The starting design is a nanobody of 121 residues, modelled against a phage gp6-like head-tail connector protein from Bacillaceae.

Target: MDTQEVKDILGITNSKHDFYIQTSIPLFIEFIQEYSNNTFTDENGNVVLKGGAKIALAKMIEYNMNKSGQSSRSFGEVSYSYDTDFPQSILKLLQPYLRIKV

Starting design: EVQLVESGGGLVQPGRSLTLSCAASGFSVSTALMTWYRQAPGKQRELVAFIYKGYSNEADSVKGRFTISRDNAKNSIYLQMNSLRPEDTALYYCAAFITSRPRGLSIRGYWGQGTQVTVSS

Modelled complex:
Amino acid sequence: MDTQEVKDILGITNSKHDFYIQTSIPLFIEFIQEYSNNTFTDENGNVVLKGGAKIALAKMIEYNMNKSGQSSRSFGEVSYSYDTDFPQSILKLLQPYLRIKV
Amino acid sequence: EVQLVESGGGLVQPGRSLTLSCAASGFSVSTALMTWYRQAPGKQRELVAFIYKGYSNEADSVKGRFTISRDNAKNSIYLQMNSLRPEDTALYYCAAFITSRPRGLSIRGYWGQGTQVTVSS
């Protein structure tokens, strides 16, 4: 999954956030894998997100873009983090892909 | 304890090169999202480059001129800056975003103090 796919899902047509989106993709793929206990790998070992997992990734990035725009500059410095406190409306998209942890 | 120490900044003429270094301690650069940011006077902080596991890239504004790299043995990242321009003048920061336990469920950001790069005639 790449930057353009995320933008297409979110309806973004400008390039303002392109590099932030690109930076965020591998980080939140790792979250999705850990949360679901699912590697999303094909037989060649490539990571391939499908359906709701693609949408979940895009919404996780959107969630953090909105929070970044609300950064607390009032502390005298800007603290940039990648929050993982996702709402259930996002996490439920992963429900079909959850795997039993052994 | 996590620490990030930038070095390699300075005053240079346009068209010249600099290499910035960021030495990390308290975590492994091989498993963290490592980034370079810059902030020019009166401007917002800009993400310039990242490296995370097998992925890396530079922002379009510096692509072809700047290259991020990582040396796991030295636990360091670098920013090679070529063909420097006056608009590259900024305070450059190394930042690390590190997964906390339980794995993948929270991420913490750490920042260096920055190193100044000034490009002027």
């Amino acid at each position: 999954m790449d930057t353009q796919e995320v933008k297409d899902i979110l309806g973004i047509t400008n390039s303002k956030h392109d590099f932030y989106i690109q930076t965020s993709i591998p980080l939140f793929i790792e979250f999705i894998q850990e949360y679901s206990n699912n590697t999303f790998t094909d037989e060649n070992g490539n990571v391939v997100l499908k359906g709701g997992a693609k949408i979940a990734l895009a919404k996780m990035i959107e969630y953090n873009m909105n929070k970044s725009g609300q950064s607390s500059r009032s502390f005298g410095e800007v603290s940039y983090s990648y929050d993982t406190d996702f709402p259930q409306s996002i996490l439920k998209l992963l429900q079909p892909y959850l795997r039993i942890k052994v | 304890e996590v620490q990030l120490v930038e070095s390699g900044g300075g005053l240079v003429q346009p068209g010249r090169s600099l290499t910035l270094s960021c030495a990390a301690s308290g975590f492994s650069v091989s498993t963290a999202l490592m980034t370079w940011y810059r902030q020019a006077p009166g401007k917002q902080r800009e993400l310039v480059a990242f490296i995370y596991k097998g992925y890396s890239n530079e922002a379009d504004s510096v692509k072809g001129r700047f290259t991020i790299s990582r040396d796991n043995a030295k636990n360091s990242i670098y920013l090679q800056m070529n063909s420097l321009r006056p608009e590259d003048t900024a305070l450059y920061y190394c930042a690390a975003f590190i997964t906390s336990r339980p794995r993948g469920l929270s991420i913490r950001g750490y920042w260096g103090q920055g190193t100044q790069v000034t490009v002027s005639s």

All structures and changes in binding described here come from computational prediction, not laboratory measurement. Numbering is sequential along each chain and follows no antibody scheme.

The binder lies across a helical surface and an adjoining loop. In CDR2, F50 rests on target F19, Q22 and T23, while Y52 and K53 make polar contacts with target E30. L33 in CDR1, along with F97 and I107 in CDR3, meets Y82 of the target loop. This design is the current lead until a variant outranks it.

## Variant 1

The replacements are S to T at position 28, L to Y at 33, K to G at 53 and F to L at 97. The variant ranks far worse, with no reliable pose. Glycine cannot keep the salt bridge to target E30, and two partners of target Y82 change, but these effects cannot be separated.

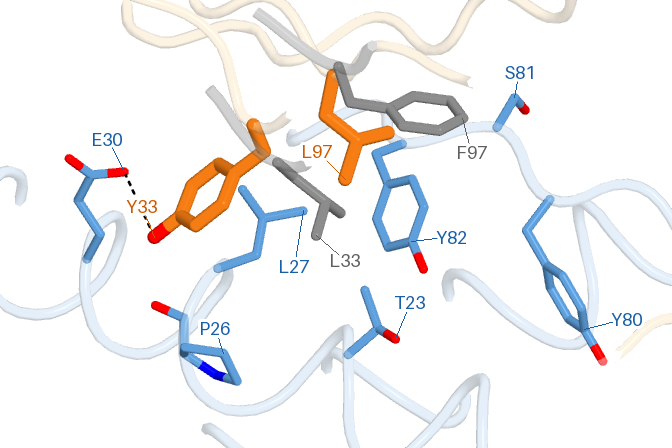
L to Y at 33 and F to L at 97 near target T23 and Y82, with old side chains gray, new ones orange and target residues blue. These views use one predicted model apiece and draw its polar contacts as dashes; the text goes by what most predictions agree on, which may be fewer bonds.

## Variant 2

L to V at position 33 is computed to be unfavorable. Leucine touches target T23 and Y82. The shorter valine may not span them, although its placement is uncertain.

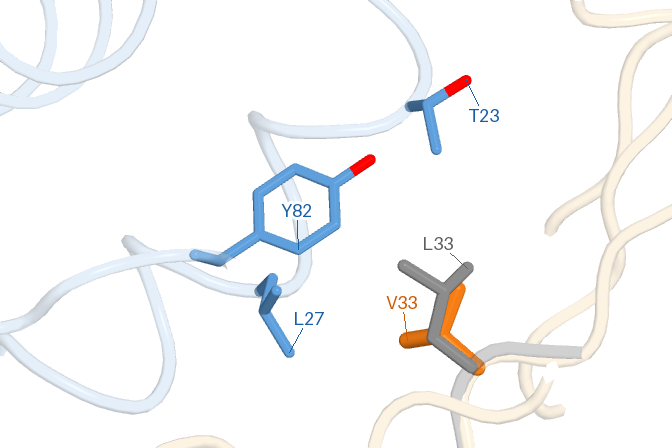
L to V at 33, overlaid on the earlier pose, with target T23, L27 and Y82.

## Variant 3

With L to F at position 33, computed binding goes down. No dependable pose emerges, but a rigid ring may fit poorly in leucine's place between target T23 and Y82.

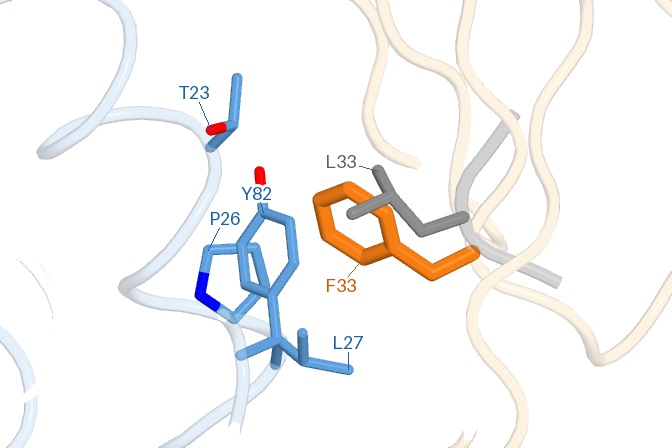
L to F at 33 beside target T23, L27 and Y82.

## Variant 4

F to Y at position 50, F to I at 97, G to D at 104 and S to R at 106 are together predicted to be very damaging. The pose is unresolved. Both phenylalanines had firm contacts, including target F19 and Y82 respectively, making their replacement the likelier cause.

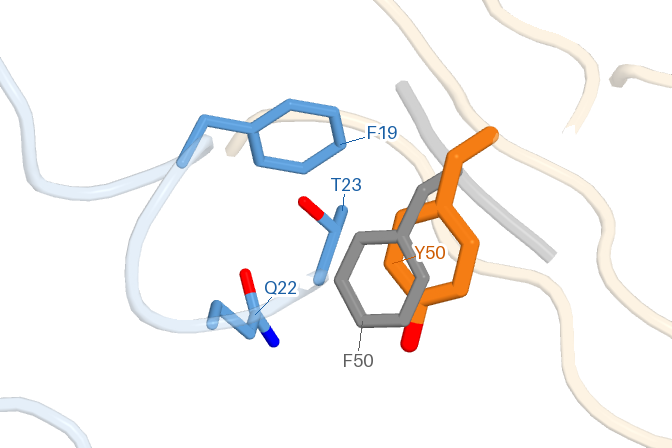
F to Y at 50 with target F19, Q22 and T23.

## Variant 5

This variant combines F to H at position 50, Y to V at 55, E to L at 58 and A to V at 59. It ranks far worse and cannot be placed reliably. Disturbed packing over target F19 and P26 is a plausible reason.

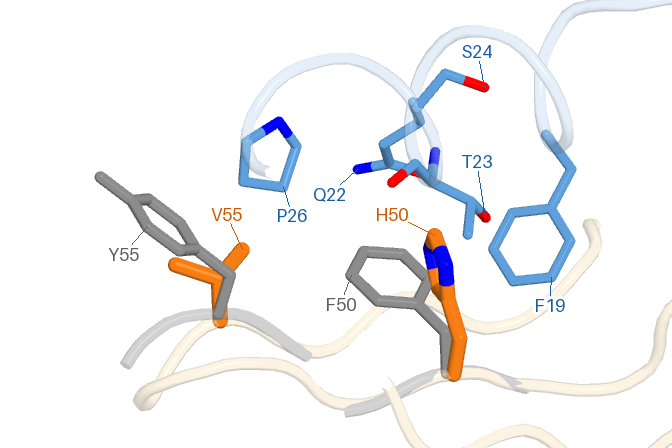
F to H at 50 and Y to V at 55, overlaid on the earlier pose, near target F19 and P26.

## Variant 6

With L to Q at position 33, the modelled interaction gets much stronger. Leucine's contacts with target T23 and Y82 give way to a hydrogen bond to the T23 backbone and packing against target L27. Glutamine probably suits the site because it is slender and flexible, with an amide tip that can pair with the backbone. This variant becomes the current lead.

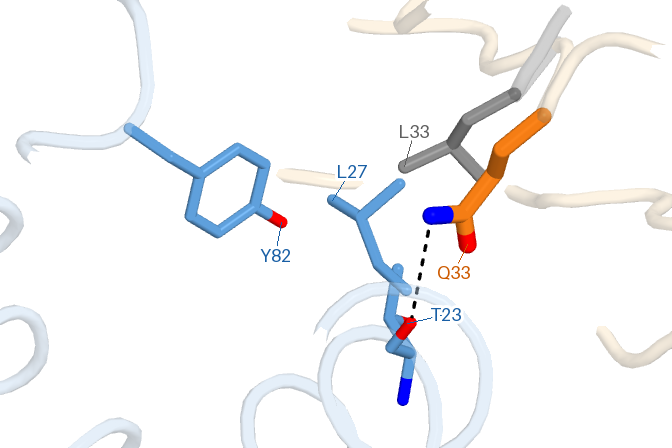
L to Q at 33 among target T23, L27 and Y82.

## Variant 7

T to I at position 99 is predicted to be advantageous. Threonine only grazes target L27 and E30, whereas isoleucine settles against both and reaches target F31. The larger nonpolar side chain likely covers this partly hydrophobic patch better. The current lead now carries Q33 and I99.

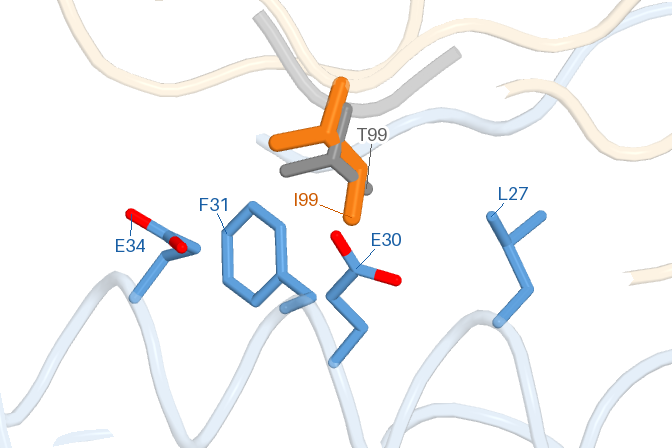
T to I at 99 with target L27, E30 and F31.

## Variant 8

I to Y at position 99 ranks worse. Tyrosine keeps the same packing partners and adds a hydrogen bond to the backbone of target L27, so its own contacts do not explain the decline. Nearby, binder R101 trades the backbone of target E34 for a salt bridge with E30, suggesting that the ring rearranges CDR3.

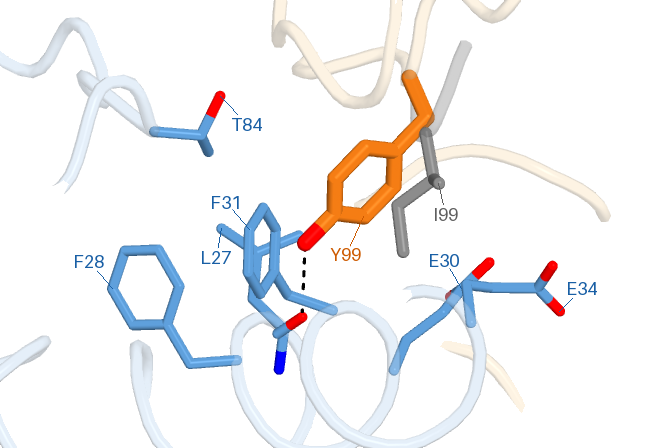
I to Y at 99 with target L27, E30, F31 and E34.

## Variant 9

Q to L at position 33, Y to E at 55, E to Y at 58 and P to D at 102 are predicted to be tolerated, ranking about level. L33 gives up the hydrogen bond but touches target T23, L27 and Y82, while E55 largely loses target P26. Gains and losses may cancel, and the current lead stays.

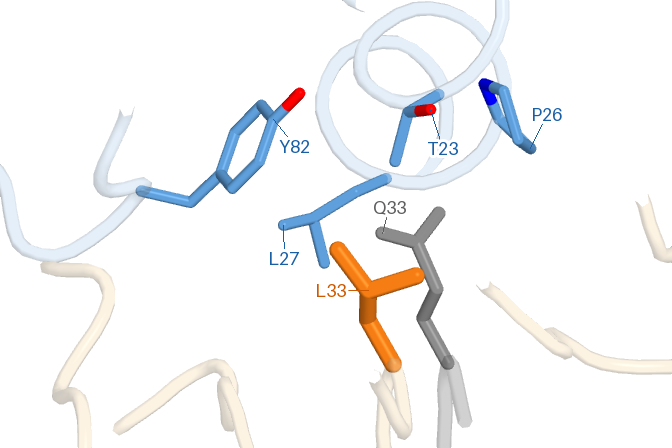
Q to L at 33 beside target T23, L27 and Y82.

## Variant 10

With Q to V at position 33, computed binding goes down sharply. Valine still touches target L27 but loses the bond to T23, and binder K53 loses its salt bridge to target E30. Since leucine also lacks the hydrogen bond, valine's short, branched shape may be the greater problem.

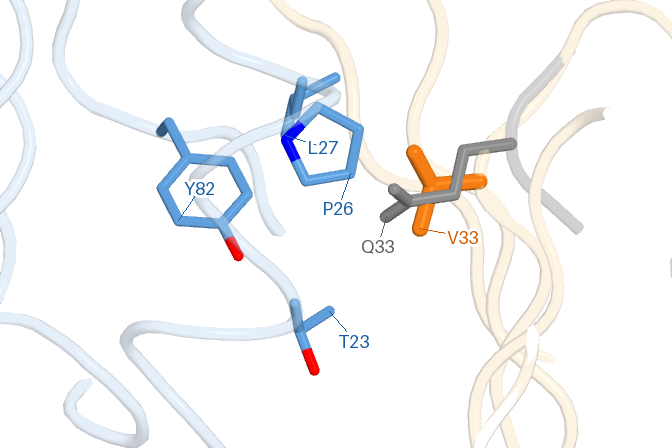
Q to V at 33 near target T23 and L27.

## Variant 11

Q to V at position 33, E to W at 58, I to Y at 99 and I to F at 107 are computed to be highly unfavorable, leaving no trustworthy pose. V33 and Y99 each rank worse alone, so the effect of replacing I107, with its broad contact across the target's helix and loop, remains unknown.

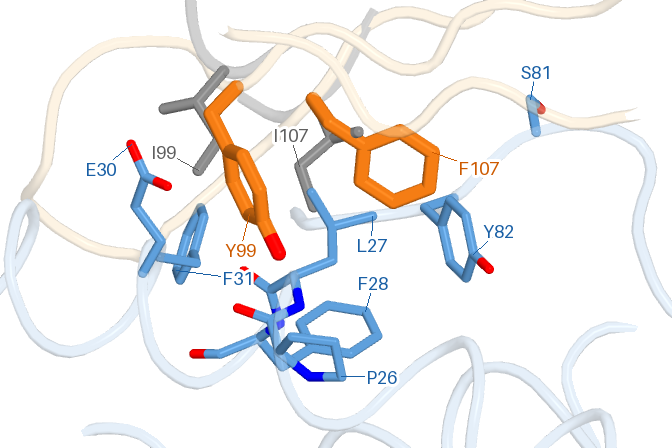
I to F at 107 and I to Y at 99, overlaid on the earlier pose, with target L27, F31 and Y82.

## Variant 12

With F to G at position 50, the modelled interaction gets weaker. The ring covers target F19, Q22 and T23, while glycine scarcely reaches this surface. The binder shifts, probably for lack of that support, and its F97 leaves target Y82.

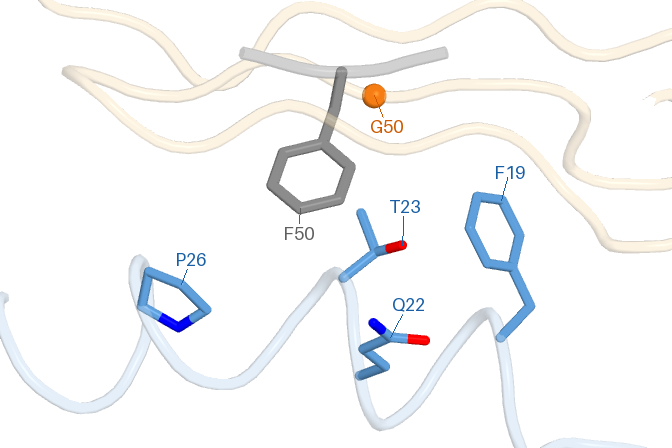
F to G at 50 opposite target F19, Q22 and T23.

## Variant 13

F to L at position 97 ranks far worse. Leucine contacts target L27 instead of Y82, and the binder changes position. Hydrophobicity alone seems insufficient here, and contact between the aromatic rings may help set the pose.

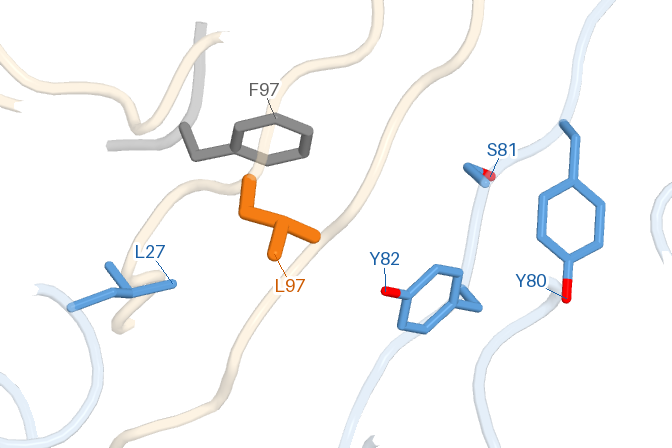
F to L at 97 with target L27 and Y82.

## Variant 14

The replacements are Q to L at position 33, K to H at 53, G to T at 54 and N to S at 57. Computed binding goes up. L33 lies against target T23, L27 and Y82, and H53 hydrogen bonds to target E30 in place of the salt bridge. S57 keeps a hydrogen bond to target Q22 with less packing, and T54 has no lasting contact. No single replacement can be credited, and all four join I99 in the current lead.

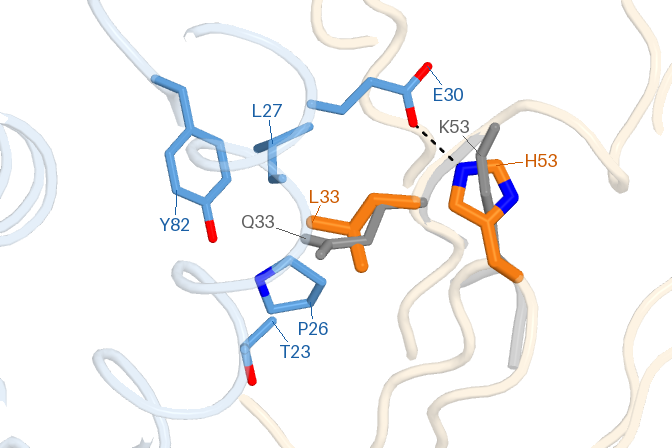
Q to L at 33 and K to H at 53 with target T23, L27, E30 and Y82.

## Variant 15

Y to R at position 52, Y to R at 55, R to N at 101 and S to G at 106 are predicted to be severely damaging. R52 forms a salt bridge with target E30, but the tyrosines' packing on target P26 and L27 disappears, as do the bonds from R101 to target E34. The pose moves, and the new charge pair apparently cannot offset the losses.

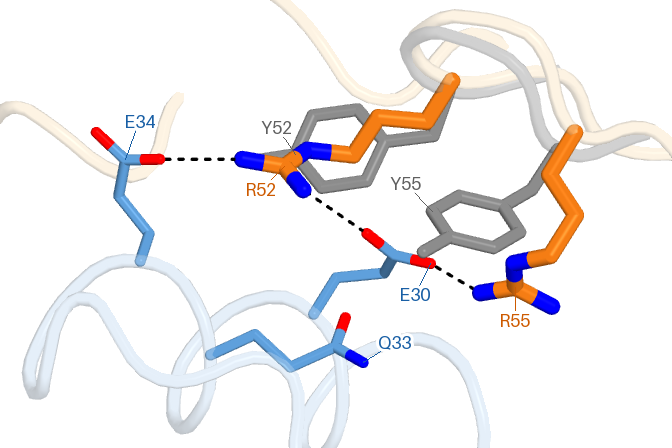
Y to R at 52 and 55, with the old binder overlaid on the new pose, near target E30 and E34.

## Variant 16

Y to W at position 52 is computed to be strongly unfavorable. Tryptophan still covers target P26 and L27 but makes no hydrogen bond to E30, and binder Y55 comes away from P26. Tyrosine's hydroxyl and smaller ring may both matter.

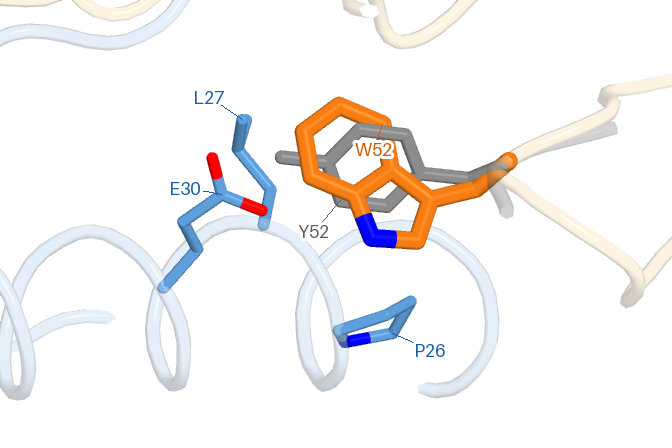
Y to W at 52 beside target P26, L27 and E30.

## Variant 17

F to Y at position 50, S to E at 57, F to W at 97 and R to Y at 101 together rank far worse. Two interface rings grow, and tyrosine cannot form the salt bridge to target E34. Without a credible pose, the cause stays uncertain.

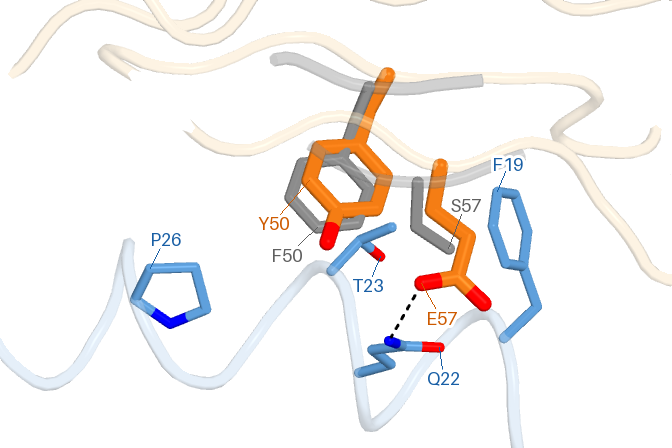
F to Y at 50 and S to E at 57 near target F19 and Q22.

## What the predictions favor

Variant 14 is the best overall, ranking far better than the start with a confidently predicted interface. It differs from the start by H53, T54, S57 and I99, with position 33 back at leucine.

Final design: EVQLVESGGGLVQPGRSLTLSCAASGFSVSTALMTWYRQAPGKQRELVAFIYHTYSSEADSVKGRFTISRDNAKNSIYLQMNSLRPEDTALYYCAAFIISRPRGLSIRGYWGQGTQVTVSS

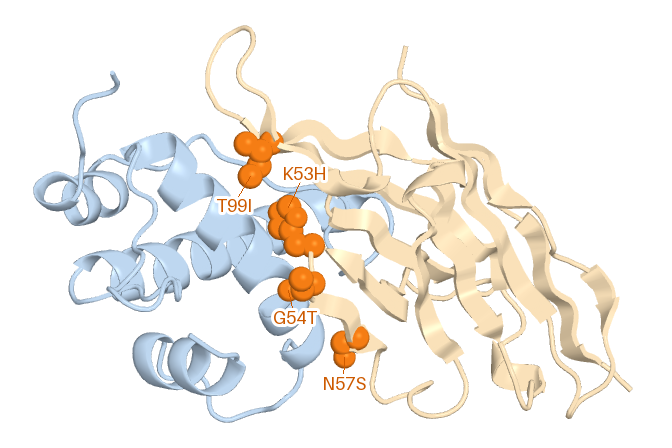
The final complex, with the target pale blue, the binder pale orange and side chains that differ from the start as orange spheres.

The predictions favor a binder with three aromatic supports: F50 on target F19, Q22 and T23, F97 on target Y82, and Y52 on target P26 and L27 with a hydrogen bond to E30. Isoleucine suits position 99, where it joins binder I107 in covering target L27 and F31. Position 33 favors a medium-length side chain that reaches target T23. Glutamine outranks leucine in the one isolated comparison, yet leucine serves in the best combination.

Around this core, binder H53, S57 and R101 supply polar partners for target E30, Q22 and E34 respectively, although none is tested alone. The predictions argue against valine or phenylalanine at 33, removing the ring at 50 or 97, tryptophan at 52 and tyrosine at 99.